A nanobody against a bacterial endonuclease/exonuclease/phosphatase domain

The surface covered by this nanobody consisted of a helical stretch of the target, a nearby strand and the adjoining loops, with hydrophobic side chains set among polar ones. The target was a bacterial endonuclease/exonuclease/phosphatase domain-containing protein, possibly just one domain of it. None of these binders was made or assayed, and all structures and binding effects were computed.

Target sequence: MKDKEIPTLIGGDFNIIPEDKDCYNPKAWEGDALFRPESINLWRSMLNIGYSDAFRIHNNRAAQFTFWDYQGGAWQKDHGIRIDHFLLSPEIADRMKSCTIDRAPRDKEKASDHTPIILEIHD

Starting nanobody: QVQLQESGGGLVQAGGSLRLSCAASGSDSRVILNGWYRQAPGKQRELLASISELGRTDYADSVKDRFTISRDNAKNTVYLQINSLKPEDTAVYYCNSLNLDGHYRLLLYWGQGTQVTVSS

Predicted structure:
Amino acid sequence: MKDKEIPTLIGGDFNIIPEDKDCYNPKAWEGDALFRPESINLWRSMLNIGYSDAFRIHNNRAAQFTFWDYQGGAWQKDHGIRIDHFLLSPEIADRMKSCTIDRAPRDKEKASDHTPIILEIHD
Amino acid sequence: QVQLQESGGGLVQAGGSLRLSCAASGSDSRVILNGWYRQAPGKQRELLASISELGRTDYADSVKDRFTISRDNAKNTVYLQINSLKPEDTAVYYCNSLNLDGHYRLLLYWGQGTQVTVSS
Repeated sequence: MKDKEIPTLIGGDFNIIPEDKDCYNPKAWEGDALFRPESINLWRSMLNIGYSDAFRIHNNRAAQFTFWDYQGGAWQKDHGIRIDHFLLSPEIADRMKSCTIDRAPRDKEKASDHTPIILEIHD
Repeated sequence: QVQLQESGGGLVQAGGSLRLSCAASGSDSRVILNGWYRQAPGKQRELLASISELGRTDYADSVKDRFTISRDNAKNTVYLQINSLKPEDTAVYYCNSLNLDGHYRLLLYWGQGTQVTVSS
């Protein structure tokens, strides 16, 4: 089975909020393209065929966000969403050391509305 | 650019079967996942079945005993066999393709849809 995998690492801004716990207020995002059933179903399909959400391998807590709007005091209120991800095929997932969200850059003046997600894997 | 063309829809009596086809053309990128969806009037588009590049399949609970997804790589065509059709299966059926390009971007392509109408 392992020999039939094409090892693959896909990372970046997916513009998909995978589940309710990845959003500060699911109702506020209802109907949005990032939270539509079509987007979530596509995400779930990737997981069902064997890809892993790297961040969720070690962390299942709510309110772990990668994006906060500039408006409305979203950063100060922790009104965020998780839309930056790494999807890992099984061989790559087996080599994962850690996947973390670095919130510190988002708290800086002139920061991006996204914060980095960092993946470490073993050779 | 990928272009997807669905075919095989039509009018069929309840209890009948259809085989839907989704032919892909113009692709120079790697297919990660193919899917079949449907949308009935007044309802949200729903995922029915998916197939990975290595042939792993997944199905919605509502159809897993009646629908079968398959792919012919030589023809760049994905199929959905839909059996034991009910009037409730009446909808426009869409295929899609999720591709990974040479810059490791995920690109989502949709077909135009094919109508399936099931008479009682």

Numbering runs sequentially along each chain, without an antibody scheme. Every mutation was in the nanobody, and each trial was built on and compared with the running best.

The first trial, Ile32Phe in CDR1, was predicted to diminish binding. Isoleucine had packed against the target's Met46, whereas the variant could not be placed reliably. A rigid aromatic ring may have been too bulky there.

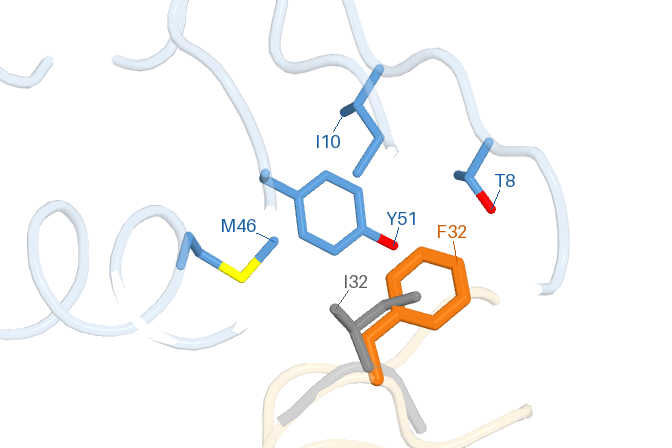
Ile32Phe overlaid on the earlier pose near the target's Ile10 and Met46, with the old side chain gray, the new one orange and target residues blue. The close-ups each come from a single predicted structure, whose polar contacts are dashed; the discussion ignores those that don't recur across predictions.

With Leu33Trp in CDR1 and Leu100Ile in CDR3, predicted affinity fell. Leu33 had rested on the target's Ser45, Met46 and Ile49, and Leu100 on its Ile10. No dependable pose emerged, so either the large indole or the altered branching could have been responsible.

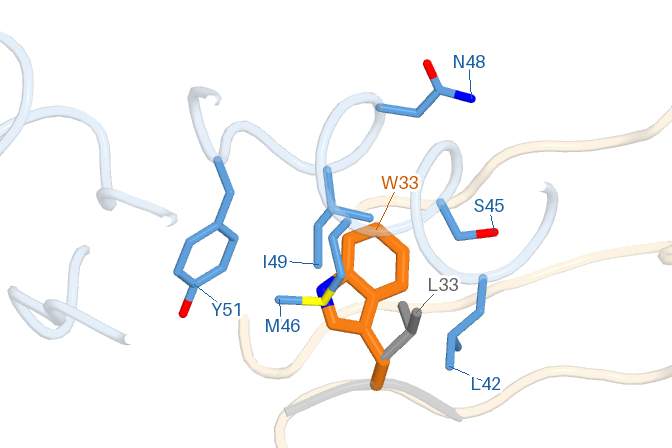
Leu33Trp overlaid on the earlier pose near the target's Ser45, Met46 and Ile49.

Leu100Met alone was predicted to be deleterious. It exchanged the branched side chain touching the target's Ile10 for a longer, flexible one, and the modelled complex was too uncertain to show why this hurt.

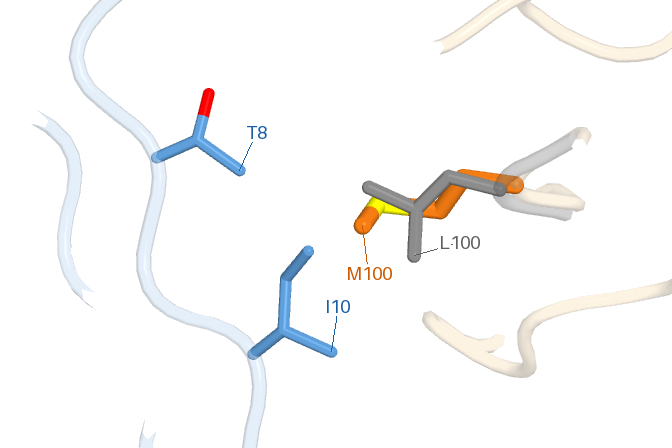
Leu100Met overlaid on the earlier pose near the target's Thr8 and Ile10.

Thr57Val in CDR2 and Leu98Trp in CDR3 were together predicted to boost binding greatly. Position 57 had no consistent target contact before or after. Trp98 kept leucine's contacts with the target's Leu42 and Met46 and also reached Ile16, suggesting that its broad ring filled this hydrophobic patch better, though neither mutation was tried alone. The binder's Tyr104 also gained a backbone hydrogen bond to the target's Gly11. Both mutations entered the running best.

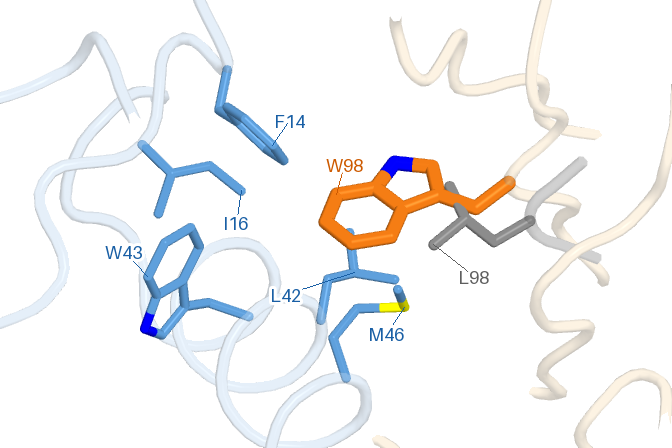
Leu98Trp among the target's Phe14, Ile16, Leu42, Trp43 and Met46.

Leu100Met was tried again on this background, and predicted affinity rose. Methionine only grazed the target's Ile10 and Gly11, but the pose shifted. The binder's Ile32 now packed against Ile10 and its Ser50 hydrogen-bonded to the target's Ser45, while its Arg30 lost a bond to the target's Thr8. The benefit may have come from this rearrangement, and it shows how a mutation's effect can depend on the surrounding sequence. Met100 was carried forward.

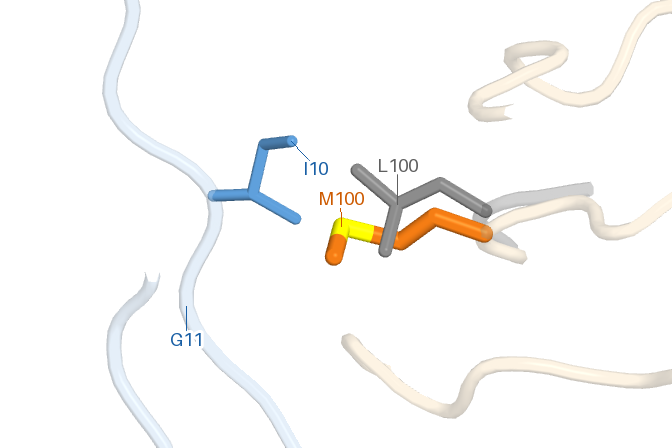
Leu100Met near the target's Ile10 and Gly11, with the old binder overlaid on the new pose.

The combination of Arg30Trp in CDR1 and Arg56Leu in CDR2 was predicted to diminish binding. Arg30 had lightly brushed the target's strand, and tryptophan found no stable contact. Leu56 preserved packing on the target's Ile49 but could not replace arginine's hydrogen bond to the backbone of Lys4, one plausible cost.

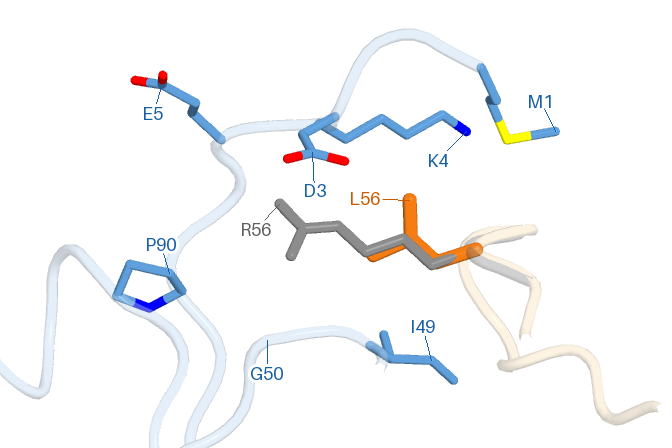
Arg56Leu near the target's Lys4, Glu5 and Ile49.

Tyr104Thr in CDR3 made predicted affinity fall sharply. Both residues formed the same backbone-to-backbone hydrogen bond, by now with the target's Asp13, so the contacts did not explain the loss.

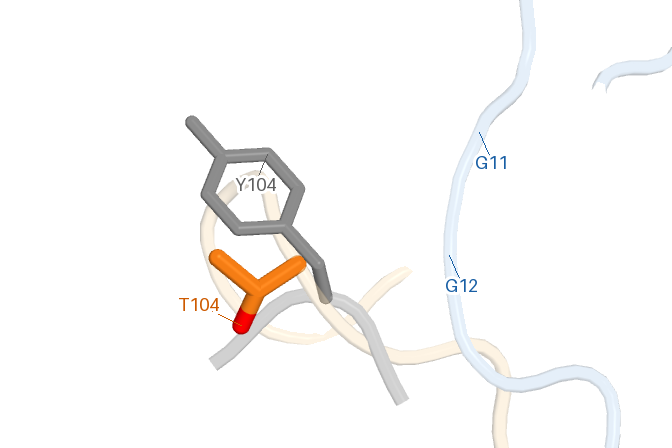
Tyr104Thr near the target's Gly11 and Gly12.

Leu33Ile with Leu54Ile in CDR2 was predicted to be strongly deleterious. Leu33 had lain against the target's Leu42 and Met46, and Leu54 against its Ile6, but the variant had no trustworthy pose. Isoleucine matches leucine in size yet branches nearer the backbone, so shape may have mattered at one or both sites.

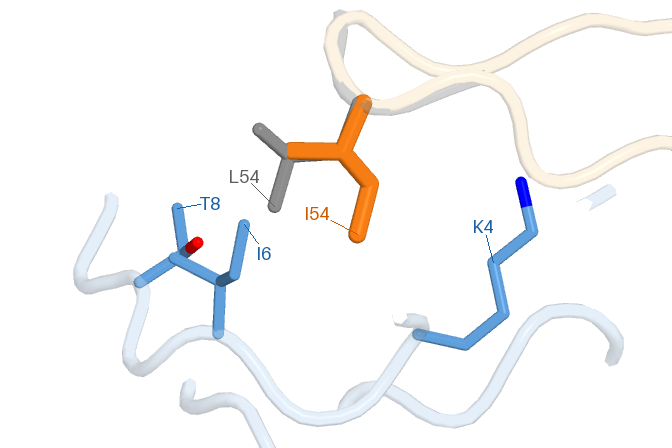
Leu54Ile overlaid on the earlier pose near the target's Lys4, Ile6 and Thr8.

Predicted affinity fell with Ser50Tyr in CDR2 and Leu106Gly in CDR3. Tyr50 traded serine's hydrogen bond to the target's Ser45 for packing on Leu42 and Ser45. Gly106 kept the backbone bond to the target's Asp13 and added one to Asn15, but had no side chain to cover Phe14. The binder's Asp58 also lost hold of the target's Asn48. These losses apparently outweighed the new contacts.

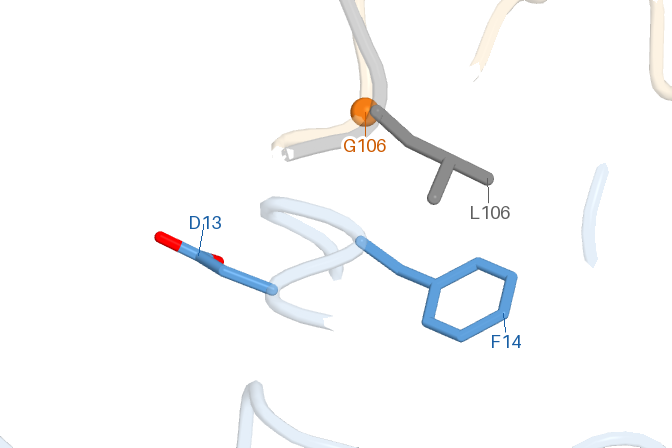
Leu106Gly beside the target's Asp13 and Phe14.

Leu54Val together with Trp98Leu was predicted to diminish binding greatly. Leu54 had touched the target's Ile6, and Trp98 had spanned its Phe14, Ile16, Leu42 and Met46. With both side chains smaller, the binder could not be placed with confidence. This was consistent with a need for bulk at 98, although the valine could have contributed.

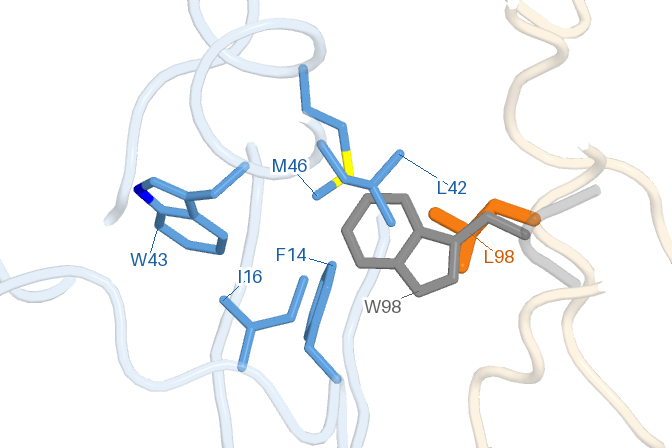
Trp98Leu among the target's Phe14, Ile16, Leu42, Trp43 and Met46.

Asp58Leu in CDR2 brought a steep fall in predicted affinity. Aspartate had hydrogen-bonded to the target's Ser45 and Asn48 while packing against Asn48 and Ile49. Leucine touched the same residues but could form neither bond, and the binder's Ser50 lost its bond to Ser45 too. This polar side of the helix seemed to need a hydrogen-bonding partner.

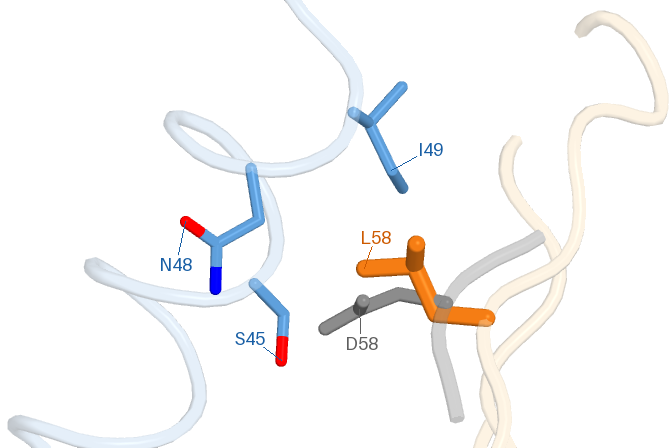
Asp58Leu beside the target's Ser45, Asn48 and Ile49.

Leu33Met with Leu108Asp in CDR3 was predicted to be beneficial. Met33 retained the target's Leu42 and Met46 and extended to Ser45 and Ile49, perhaps because an unbranched chain could follow the helix surface. Asp108 gave up leucine's packing on the target's Leu42 and only skimmed Ser39. The binder's Arg30 also gained a hydrogen bond to the backbone of the target's Leu9. The two mutations could not be credited separately, and both joined the running best.

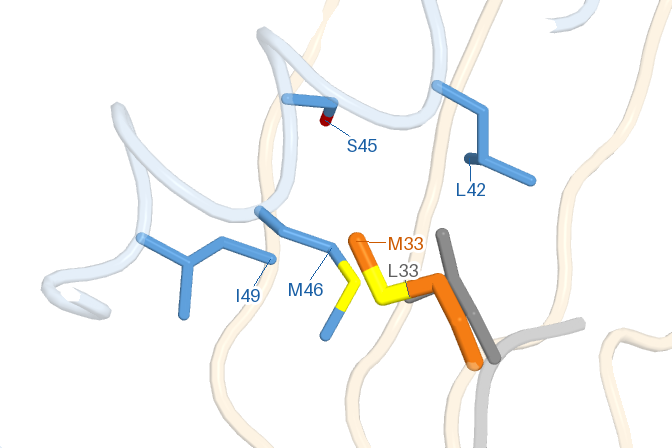
Leu33Met along the target's Leu42, Ser45, Met46 and Ile49.

Asp58Gly was predicted to diminish binding severely. Glycine lost the hydrogen bonds to the target's Ser45 and Asn48 and scarcely reached Ile49, and the bond from the binder's Ser50 vanished again. A new salt bridge between the binder's Asp108 and the target's Arg36 did not appear to compensate.

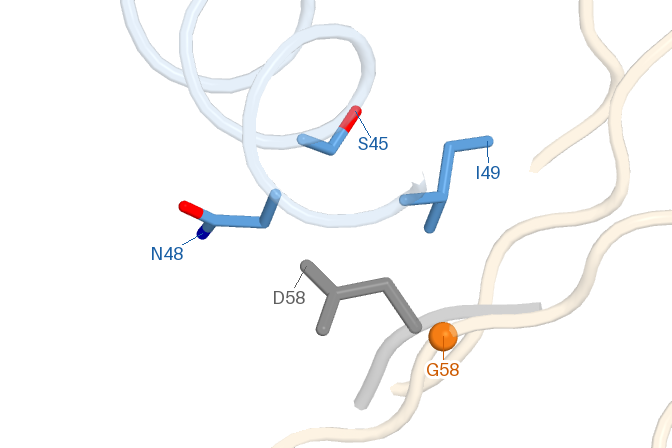
Asp58Gly beside the target's Ser45, Asn48 and Ile49.

When Asp58Gly was paired with Tyr104Ala, predicted affinity fell far below that of the running best. Gly58 again lacked aspartate's hydrogen bonds, while Ala104 kept the backbone bond to the target's Asp13. Since the glycine alone had been so costly, the alanine's share was unclear.

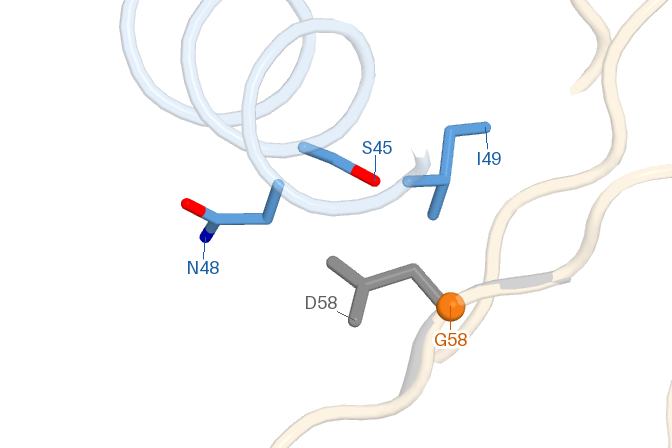
Asp58Gly, from the double mutant, near the target's Ser45, Asn48 and Ile49.

Leu54Phe plus Asp58Pro was predicted to be highly deleterious. Phe54 left the target's Ile6 for Glu5 and Ile49. Pro58 still touched the target's Asn48 but made no hydrogen bonds to it or to Ser45, a likely cost shared with the other replacements there. The binder's framework Tyr37 also lost contact with the target's Glu38.

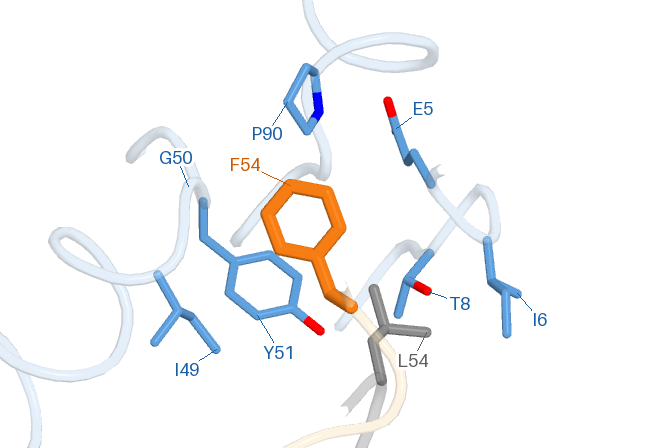
Leu54Phe near the target's Glu5, Ile6 and Ile49.

For Tyr104Lys, predicted affinity dropped steeply. Tyrosine had bonded through its backbone to the target's Asp13, and the lysine variant gave no reliable pose in which to trace the cause.

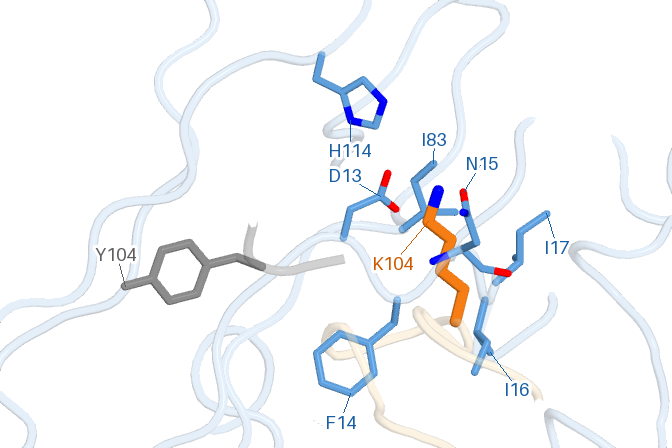
Tyr104Lys overlaid on the earlier pose near the target's Asp13, Phe14 and Asn15.

Leu106Val was predicted to diminish binding substantially. Leucine had combined a backbone bond to the target's Asp13 with packing on Phe14, whereas valine held no lasting contact. The binder's Met100 lost Phe14 as well. Like glycine earlier, valine may have been too short to reach that ring.

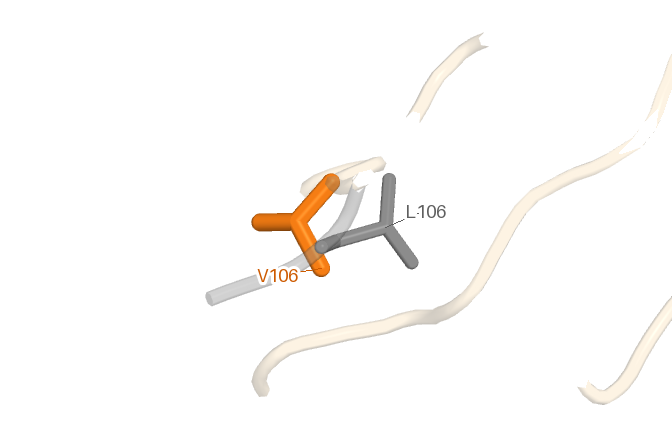
Leu106Val with the old binder overlaid on the new pose, and no target residue close enough to be drawn.

Arg30Ala with Tyr104Phe was predicted to be strongly deleterious. Alanine lost arginine's hydrogen bond to the backbone of the target's Leu9, and the binder's Arg56 lost its bond to the backbone of the target's Ile49. Phe104 preserved the bond to the target's Asp13. The lost bonds offered one explanation, but a role for tyrosine's hydroxyl could not be excluded.

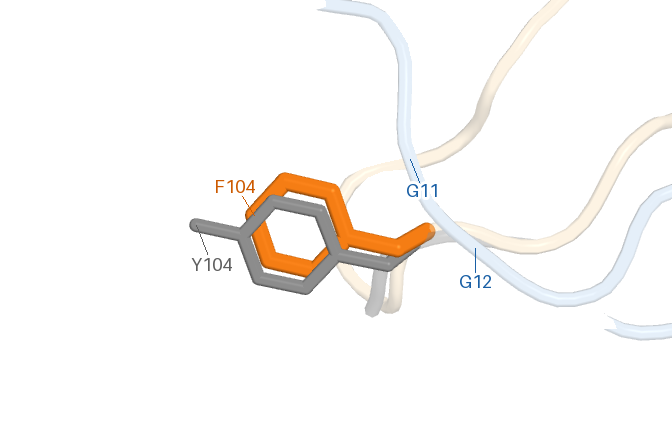
Tyr104Phe near the target's Gly11 and Gly12.

The best design overall carried Leu33Met, Thr57Val, Leu98Trp, Leu100Met and Leu108Asp. Its predicted binding was far better than that of the starting nanobody, and its interface was modelled with confidence.

Final nanobody: QVQLQESGGGLVQAGGSLRLSCAASGSDSRVIMNGWYRQAPGKQRELLASISELGRVDYADSVKDRFTISRDNAKNTVYLQINSLKPEDTAVYYCNSWNMDGHYRLLDYWGQGTQVTVSS

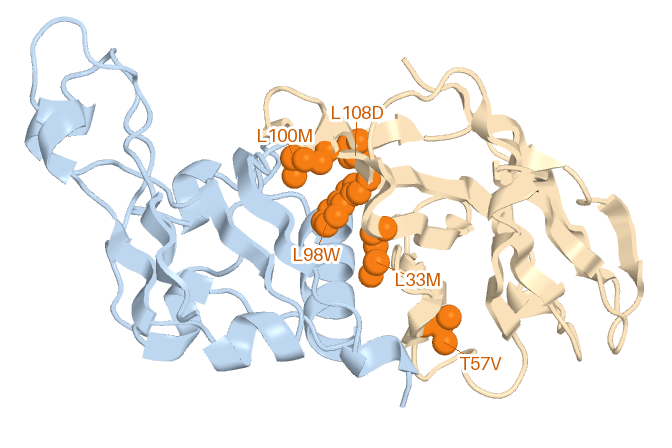
The final complex, with the target pale blue, the binder pale orange and side chains that differ from the start as orange spheres.

For this target, the predictions favored hydrophobic cover over its Ile16, Leu42, Met46 and Ile49, supplied by a large aromatic at binder position 98 and a flexible methionine at 33, though each arrived with a partner mutation. The target's polar Ser45 and Asn48 were best matched by aspartate at 58, with Ser50 alongside. Near the target's Asp13 and Phe14, the predictions favored Leu106, Met100 in the improved background, and Tyr104, whose importance the contacts left unexplained. The binder's Arg30 and Arg56 bonded to target backbone and its Leu54 covered the target's Ile6, but these were changed only in pairs. The predictions argued most clearly against removing the hydrogen-bonding side chain at 58, shortening Leu106, or replacing Tyr104 with threonine or lysine, and also disfavored phenylalanine at 32 in the starting design.